# Side-chain substitutions in a minibinder against a periplasmic protein

The starting design is an 88-residue, four-helix minibinder that lies along the hydrophobic N-terminal helix of its target, a periplasmic protein.

Starting design: MTMREFAKKYMSPEYQRLFEEYMDILVEMFKNEVESKAGLRKAYEVLLKMKKMVEEQKEKDPENAEKYDKVLEVFNQAEKILEEALSQ

Target: MRVVLALLGLFCSYLYAYSYNDLLKDYEAKNFEKVCNDGAVFLIRNDKNEQILTAIGDACAKVDSINPLGNVAKNLISTKEYRESGSYFATLVLQKKLIYQFMHDNINLKELKLPRTDHVLSRVFEQLSKGNYEIVEKRIEISTPEMNYLLWLSDDDPKKVYVDENKDGKLVKRHWYL

Backbone model:
Amino acid sequence: MRVVLALLGLFCSYLYAYSYNDLLKDYEAKNFEKVCNDGAVFLIRNDKNEQILTAIGDACAKVDSINPLGNVAKNLISTKEYRESGSYFATLVLQKKLIYQFMHDNINLKELKLPRTDHVLSRVFEQLSKGNYEIVEKRIEISTPEMNYLLWLSDDDPKKVYVDENKDGKLVKRHWYL
Amino acid sequence: MTMREFAKKYMSPEYQRLFEEYMDILVEMFKNEVESKAGLRKAYEVLLKMKKMVEEQKEKDPENAEKYDKVLEVFNQAEKILEEALSQ
Repeated sequence: MRVVLALLGLFCSYLYAYSYNDLLKDYEAKNFEKVCNDGAVFLIRNDKNEQILTAIGDACAKVDSINPLGNVAKNLISTKEYRESGSYFATLVLQKKLIYQFMHDNINLKELKLPRTDHVLSRVFEQLSKGNYEIVEKRIEISTPEMNYLLWLSDDDPKKVYVDENKDGKLVKRHWYL
Repeated sequence: MTMREFAKKYMSPEYQRLFEEYMDILVEMFKNEVESKAGLRKAYEVLLKMKKMVEEQKEKDPENAEKYDKVLEVFNQAEKILEEALSQ
């Protein structure tokens, strides 16, 4: 990451500006991919503005970019509401990491309880911790009344965990995590 | 003036597409915490194209030479960083 950070720092220092106002306008317009990508400048600069960090974290979660949420969560401290948001983001990071270890390293998630969130990672994690899954040809199949999930490791280097949401036999959304 | 504002005001739509491609490559590696030689090489190739286009635009628009030179200074630093990283 040293090279990428140096390049991003170079482009963000004097000739790349994304303001708080720009970010909040994009967030209100629901341009979450832009908020997550361009808002990275505030994470790189170690900005402590909790309103801005929360907006970045929420946008990144909505577009399945989970890795930045660790940085966001550690800096959400000043109010009950910001601490709740911090716990939400930290939960997503932890659930993603544990699901990755489950798929890649065959760790046991049985009886491990974490907070529930509205994110697909939480829904999948809950089923894995309950043991509500089948292993079929190196894939994990999860069936619930609301949604079916299919998990597998890709052949990439590093490997990615894929999560498919299927409803009524139709693919609703494909996620991947690293 | 940001690099994005510079691109929009002084450079072609093709340059603007290349700038977004360059930034997308870097931000994606940052978000995924994966710094690959393939990703760095792609960023380097896009950077060199943009640098050439800024140099050409400076020749066509000498009244704004100072603006182009400031951008080229940043590109020269980025070029050195990428060349060093890719030589290893």

All structures and binding effects described here are predicted by computation rather than measured.

Binder helices 2 and 4 form most of the interface. Tyr22, Val74, Phe75 and Ala78 surround target Phe11, while Leu26, Ile81 and Leu82 meet target Leu7. Binder Phe30 sits between the target's N-terminal helix and its Ala40 and Ile44, and binder Glu35 hydrogen-bonds to the backbone of target Val3 and Val4.

## 1. Leu26Phe + Ala78Arg

Leu26Phe + Ala78Arg gives lower predicted affinity than the starting design, which remains the current lead. Binder Leu26 originally rests against target Leu7 and Leu8, and Ala78 against target Phe11. The new design cannot be placed reliably, but extra bulk or charge may fit this nonpolar surface poorly.

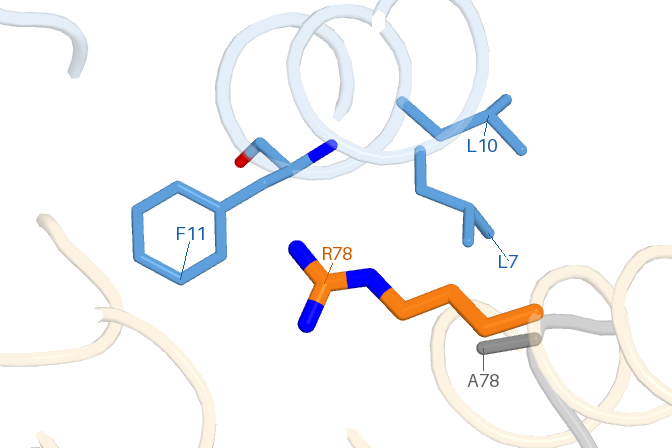
Ala78Arg beside target Leu7, Leu10 and Phe11, with the old side chain gray, the new one orange and target residues blue. Only one of the repeated predictions is pictured each time, with dashes for its possible hydrogen bonds; the description keeps to bonds found in a majority of the models.

## 2. Met29Phe + Glu35Phe

With Met29Phe + Glu35Phe, predicted affinity is lower, and the pair is dropped. In the current lead, Met29 touches target Val4, and Glu35 bonds to the first turn of the target helix. Phenylalanine's side chain cannot make those hydrogen bonds, a plausible cost, although the new binding geometry is uncertain.

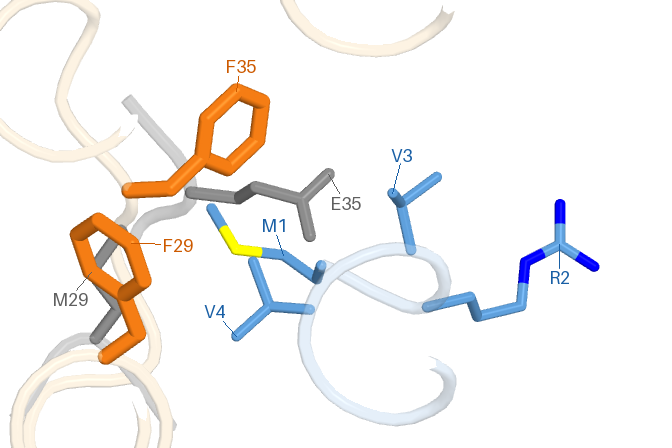
Met29Phe and Glu35Phe with target Met1, Arg2, Val3 and Val4.

## 3. Met23Tyr + Phe30Tyr

Met23Tyr + Phe30Tyr has higher predicted affinity and becomes the current lead. Binder Met23 only grazes target Leu8 and Tyr16, whereas Tyr23 lies against Leu8 and hydrogen-bonds to target Asp38 and the Asn37 backbone. Binder Tyr30 keeps target Leu5, Leu8 and Ala40 but here loses Met1 and Ile44, and binder Ala78 leaves target Phe11. Tyrosine's ring and hydroxyl appear to suit this border between nonpolar and polar surface, though the gain cannot be assigned to either substitution.

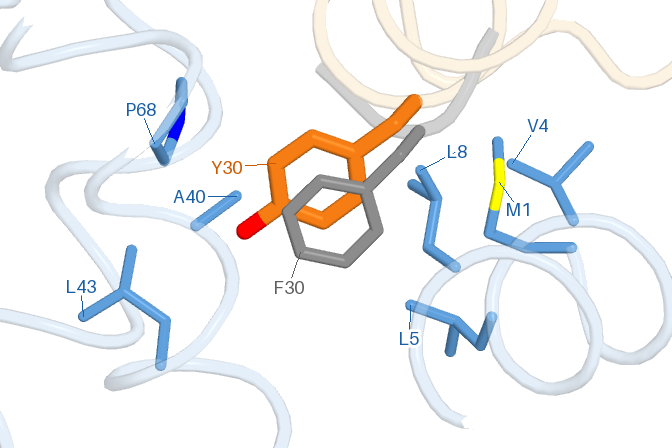
Phe30Tyr among target residues including Leu5, Leu8 and Ala40.

## 4. Val34Met + Leu82Met

Predicted affinity is lower for Val34Met + Leu82Met, so the current lead stands. Binder Val34 contacts target Pro158, and binder Leu82 contacts target Leu7. Flexible methionines may fill these sites less well, but no dependable arrangement emerges to show it.

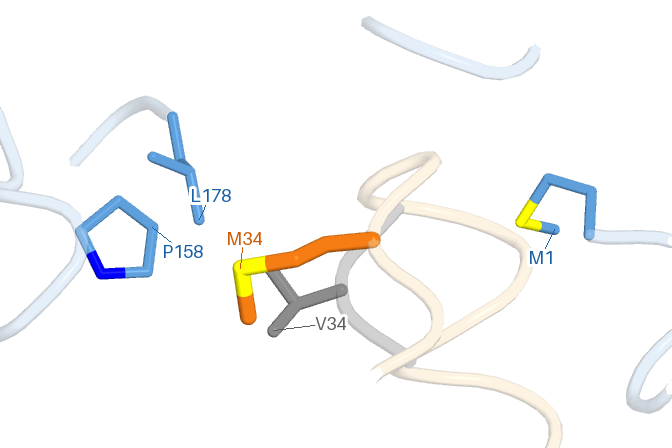
Val34Met near target Met1, Pro158 and Leu178.

## 5. Val71Ile + Leu82Glu

Val71Ile + Leu82Glu yields higher predicted affinity, and both substitutions are carried forward. Neither valine nor isoleucine at binder position 71 touches the target consistently here, and Glu82 lies against target Leu7 as leucine does. The contacts do not explain the gain.

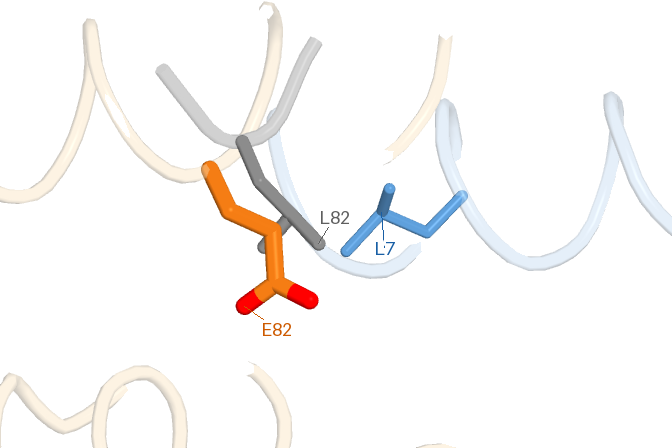
Leu82Glu next to target Leu7.

## 6. Met1Phe + Glu33Met

For Met1Phe + Glu33Met, predicted affinity is far lower than for the current lead. There, binder Met1 only brushes target Leu15, while binder Glu33 rests on target Asn67. Methionine may be a poor neighbour for that polar residue, but the modelled complex is too uncertain to locate the cause.

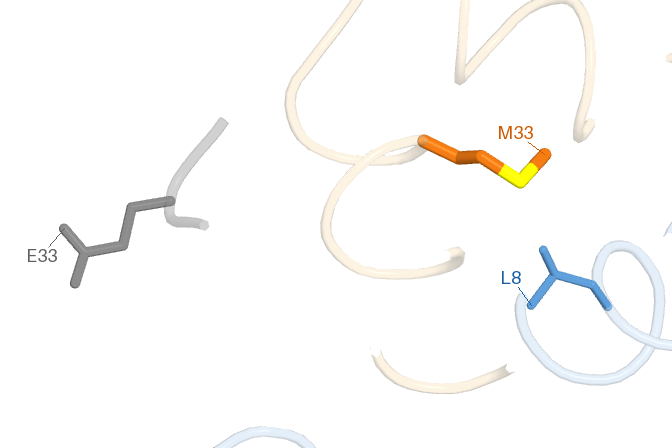
Glu33Met with target Leu8, the old binder superimposed on the new pose.

## 7. Glu33Ile + Ala85Leu

Glu33Ile + Ala85Leu also has much lower predicted affinity and is discarded. It replaces the binder residues touching target Asn67 and Val3, respectively, and leaves no reliable binding mode. Two large losses now share a hydrophobic replacement of binder Glu33, suggesting that the glutamate matters, although neither design isolates it.

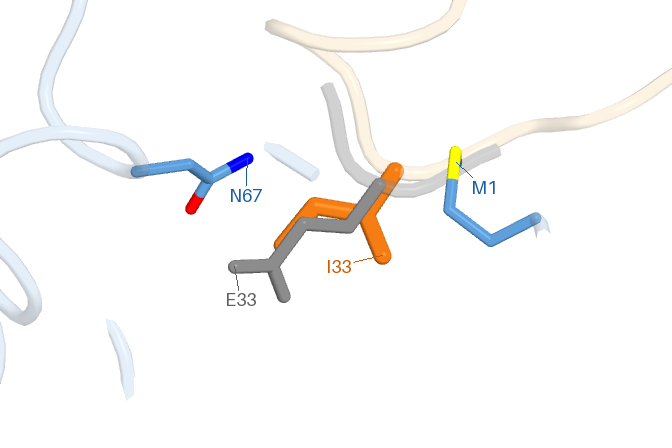
Glu33Ile with target Met1 and Asn67.

## 8. Tyr22Leu + Leu40Val

Tyr22Leu + Leu40Val lowers predicted affinity and is not kept. Binder Leu22 still meets target Phe11, Val40 still meets target Val3, and binder Ile81 gains target Ala6. Both new side chains are smaller, so they may cover the same partners less completely.

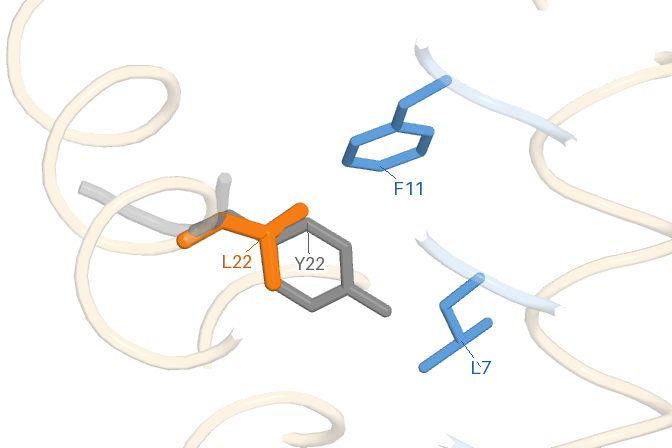
Tyr22Leu beside target Leu7 and Phe11.

## 9. Arg4Lys + Val27Asn

After Arg4Lys + Val27Asn, predicted affinity is far lower, leaving the current lead in place. Binder Arg4, although near the like charge of target Lys34, forms a salt bridge with target Asp38 and both touches and hydrogen-bonds to target Tyr16. Lys4 merely skims target Leu15. Binder Asn27 also loses valine's steady contact with target Asn37, so either substitution could be responsible.

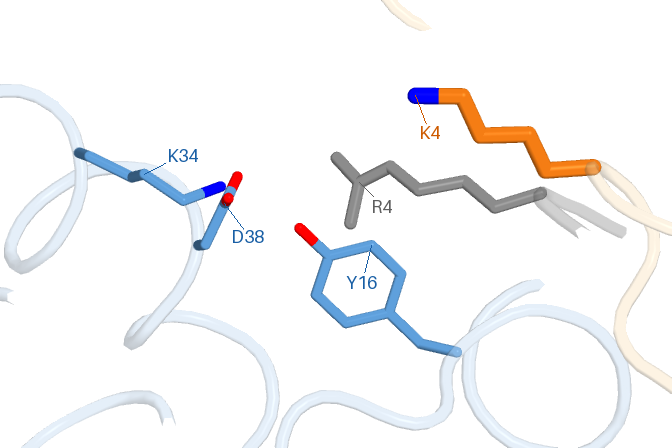
Arg4Lys with target Tyr16, Lys34 and Asp38.

## 10. Arg4Tyr + Lys31Gln

Arg4Tyr + Lys31Gln leaves predicted affinity about the same and is not adopted. Binder Tyr4 gives up arginine's polar bonds but lies across target Leu15, Tyr16 and Ala17. Binder Gln31 trades a hydrogen bond to target Asn37 for one to the Cys36 backbone, keeping target Asn67 and Pro68. The salt bridge thus seems dispensable, perhaps because new packing compensates.

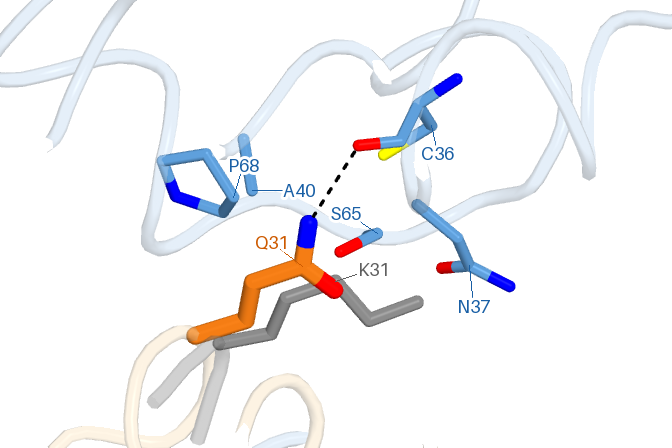
Lys31Gln among target Cys36, Asn37, Ala40, Ser65 and Pro68.

## 11. Ala78Gln

Ala78Gln alone gives lower predicted affinity, so alanine stays. Binder Ala78 scarcely reaches target Leu7 and Leu10, whereas glutamine contacts both, adds target Phe11 and hydrogen-bonds to the Leu7 backbone. Burying a larger polar group among these hydrophobic residues may cost more than the contacts return, a reading also consistent with Ala78Arg.

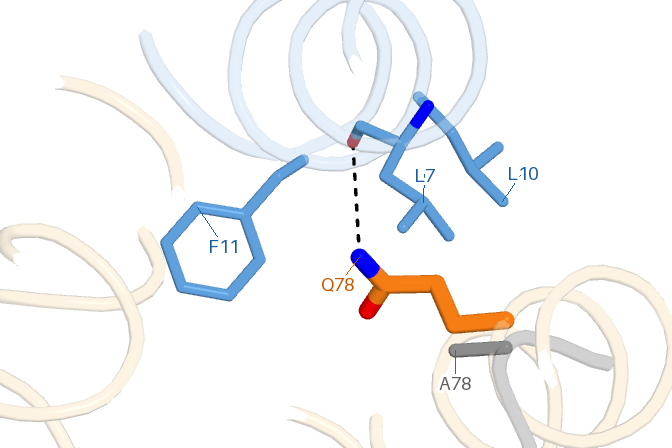
Ala78Gln beside target Leu7, Leu10 and Phe11.

## 12. Phe19His

With Phe19His, predicted affinity is far higher, and this design becomes the current lead. Binder Phe19 has no consistent target partner, but His19 sits against target Phe11 and Leu15 and hydrogen-bonds to the Leu15 backbone. Binder Arg4, Val74 and Phe75 also gain contact with Leu15, while Thr2 loses it and Met3 leaves target Phe11.

Backbone carbonyls at a helix's C-terminal end often lack hydrogen-bond partners. Histidine can donate to one while still offering a flat ring for packing, which plausibly explains its advantage over phenylalanine.

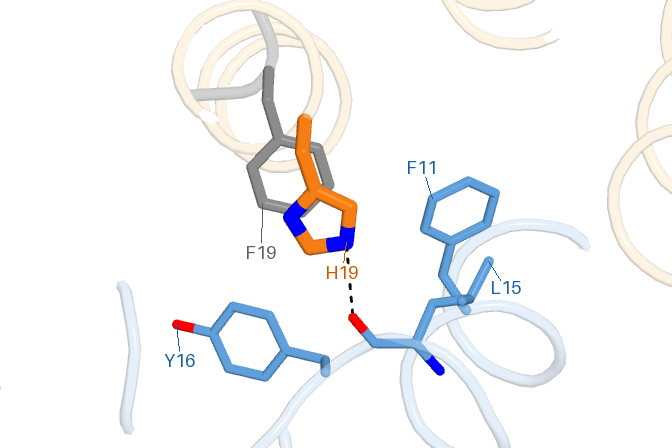
Phe19His with target Phe11, Leu15 and Tyr16.

## 13. Lys31Arg + Val34Leu

Predicted affinity is essentially unchanged by Lys31Arg + Val34Leu, and the current lead is retained. Binder Arg31 adds a salt bridge to target Glu33, a hydrogen bond to target Ser65 and contact with target Cys36. Binder Leu34 reaches target Leu178 as well as Pro158. The cost of desolvating and ordering the larger side chains may offset these additions.

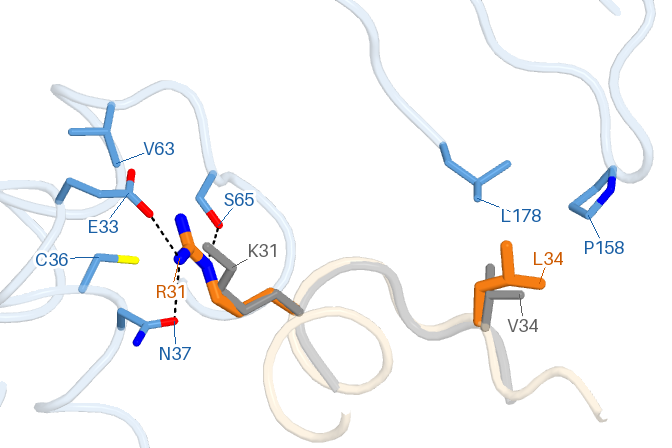
Lys31Arg and Val34Leu with target residues including Glu33, Asn37, Ser65, Pro158 and Leu178.

## 14. Met3Ile + Ala85His

Met3Ile + Ala85His roughly matches the current lead in predicted affinity and does not replace it. Binder Ile3 keeps target Leu15 but loses Tyr14, while binder Arg4 gains target Ala17. His85 touches target Val3 as alanine does. Both positions lie near the binder's ends and appear to tolerate some variation.

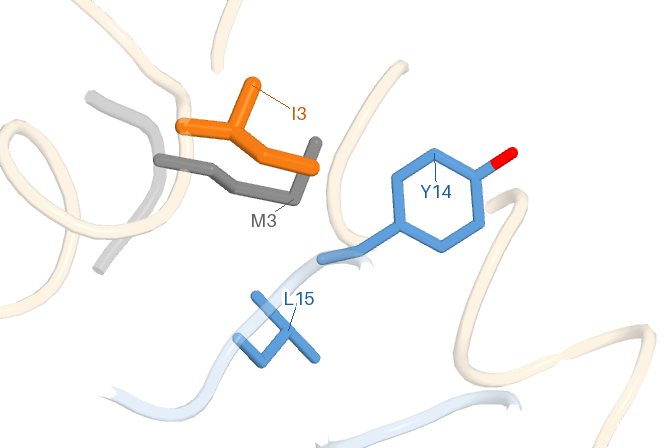
Met3Ile beside target Tyr14 and Leu15.

## 15. Tyr30His + Glu35Ile

Tyr30His + Glu35Ile results in much lower predicted affinity. In the current lead, Tyr30 contacts target Leu5, Leu8, Ala40 and Ile44, of which His30 keeps only Leu8. Binder Ile35 still touches target Met1 and Val4 but loses glutamate's hydrogen bonds to the Met1, Val3 and Val4 backbone. Binder Leu40 also parts from target Val3. Reduced packing and an uncapped target helix could both contribute.

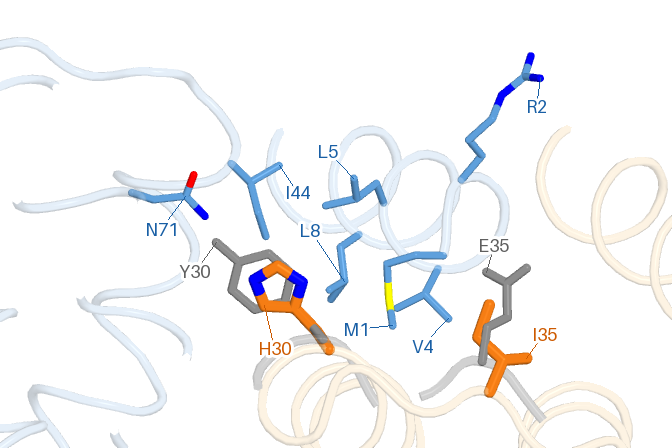
Tyr30His and Glu35Ile with target residues including Met1, Val4, Leu5, Leu8 and Ile44.

## The final design and what the target favors

The best design overall is design 12, carrying Phe19His + Met23Tyr + Phe30Tyr + Val71Ile + Leu82Glu. Its predicted affinity is far higher than the starting design's, and its interface is modelled with confidence.

Final design: MTMREFAKKYMSPEYQRLHEEYYDILVEMYKNEVESKAGLRKAYEVLLKMKKMVEEQKEKDPENAEKYDKILEVFNQAEKIEEEALSQ

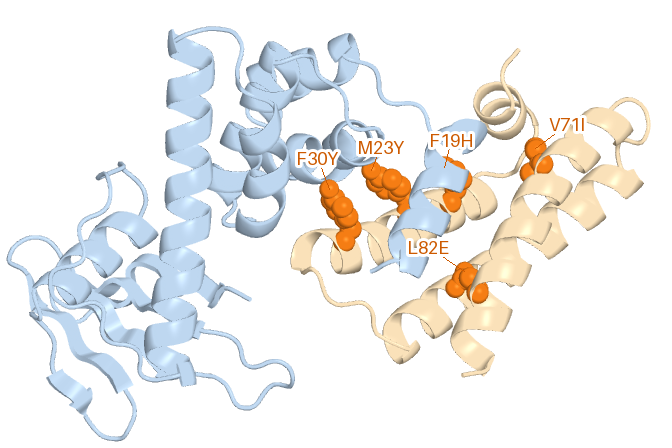
The final complex, with the target pale blue, the binder pale orange and side chains that differ from the start as orange spheres.

The predictions favor a binder that covers the hydrophobic side of the target's N-terminal helix and hydrogen-bonds to both its ends. Binder Tyr22, Leu26, Leu40, Val74, Phe75 and Ile81 supply much of the cover through aromatic and aliphatic side chains. At the helix's C-terminal end, a ring that can donate a hydrogen bond is favored: binder His19 is the only gain traced to a single substitution. At the N-terminal end, an acceptor such as binder Glu35 appears preferred.

Paired substitutions give less direct support to tyrosines at binder positions 23 and 30, to Ile71 with Glu82, and to keeping Val27 and Glu33. Binder positions 3, 4, 31, 34 and 85 accept certain replacements without predicted benefit.

The predictions argue against large polar residues at binder position 78 and, less directly, against hydrophobic replacements at 33 and 35 or smaller side chains at 22, 30 and 40. Extra contacts alone do not ensure higher predicted affinity.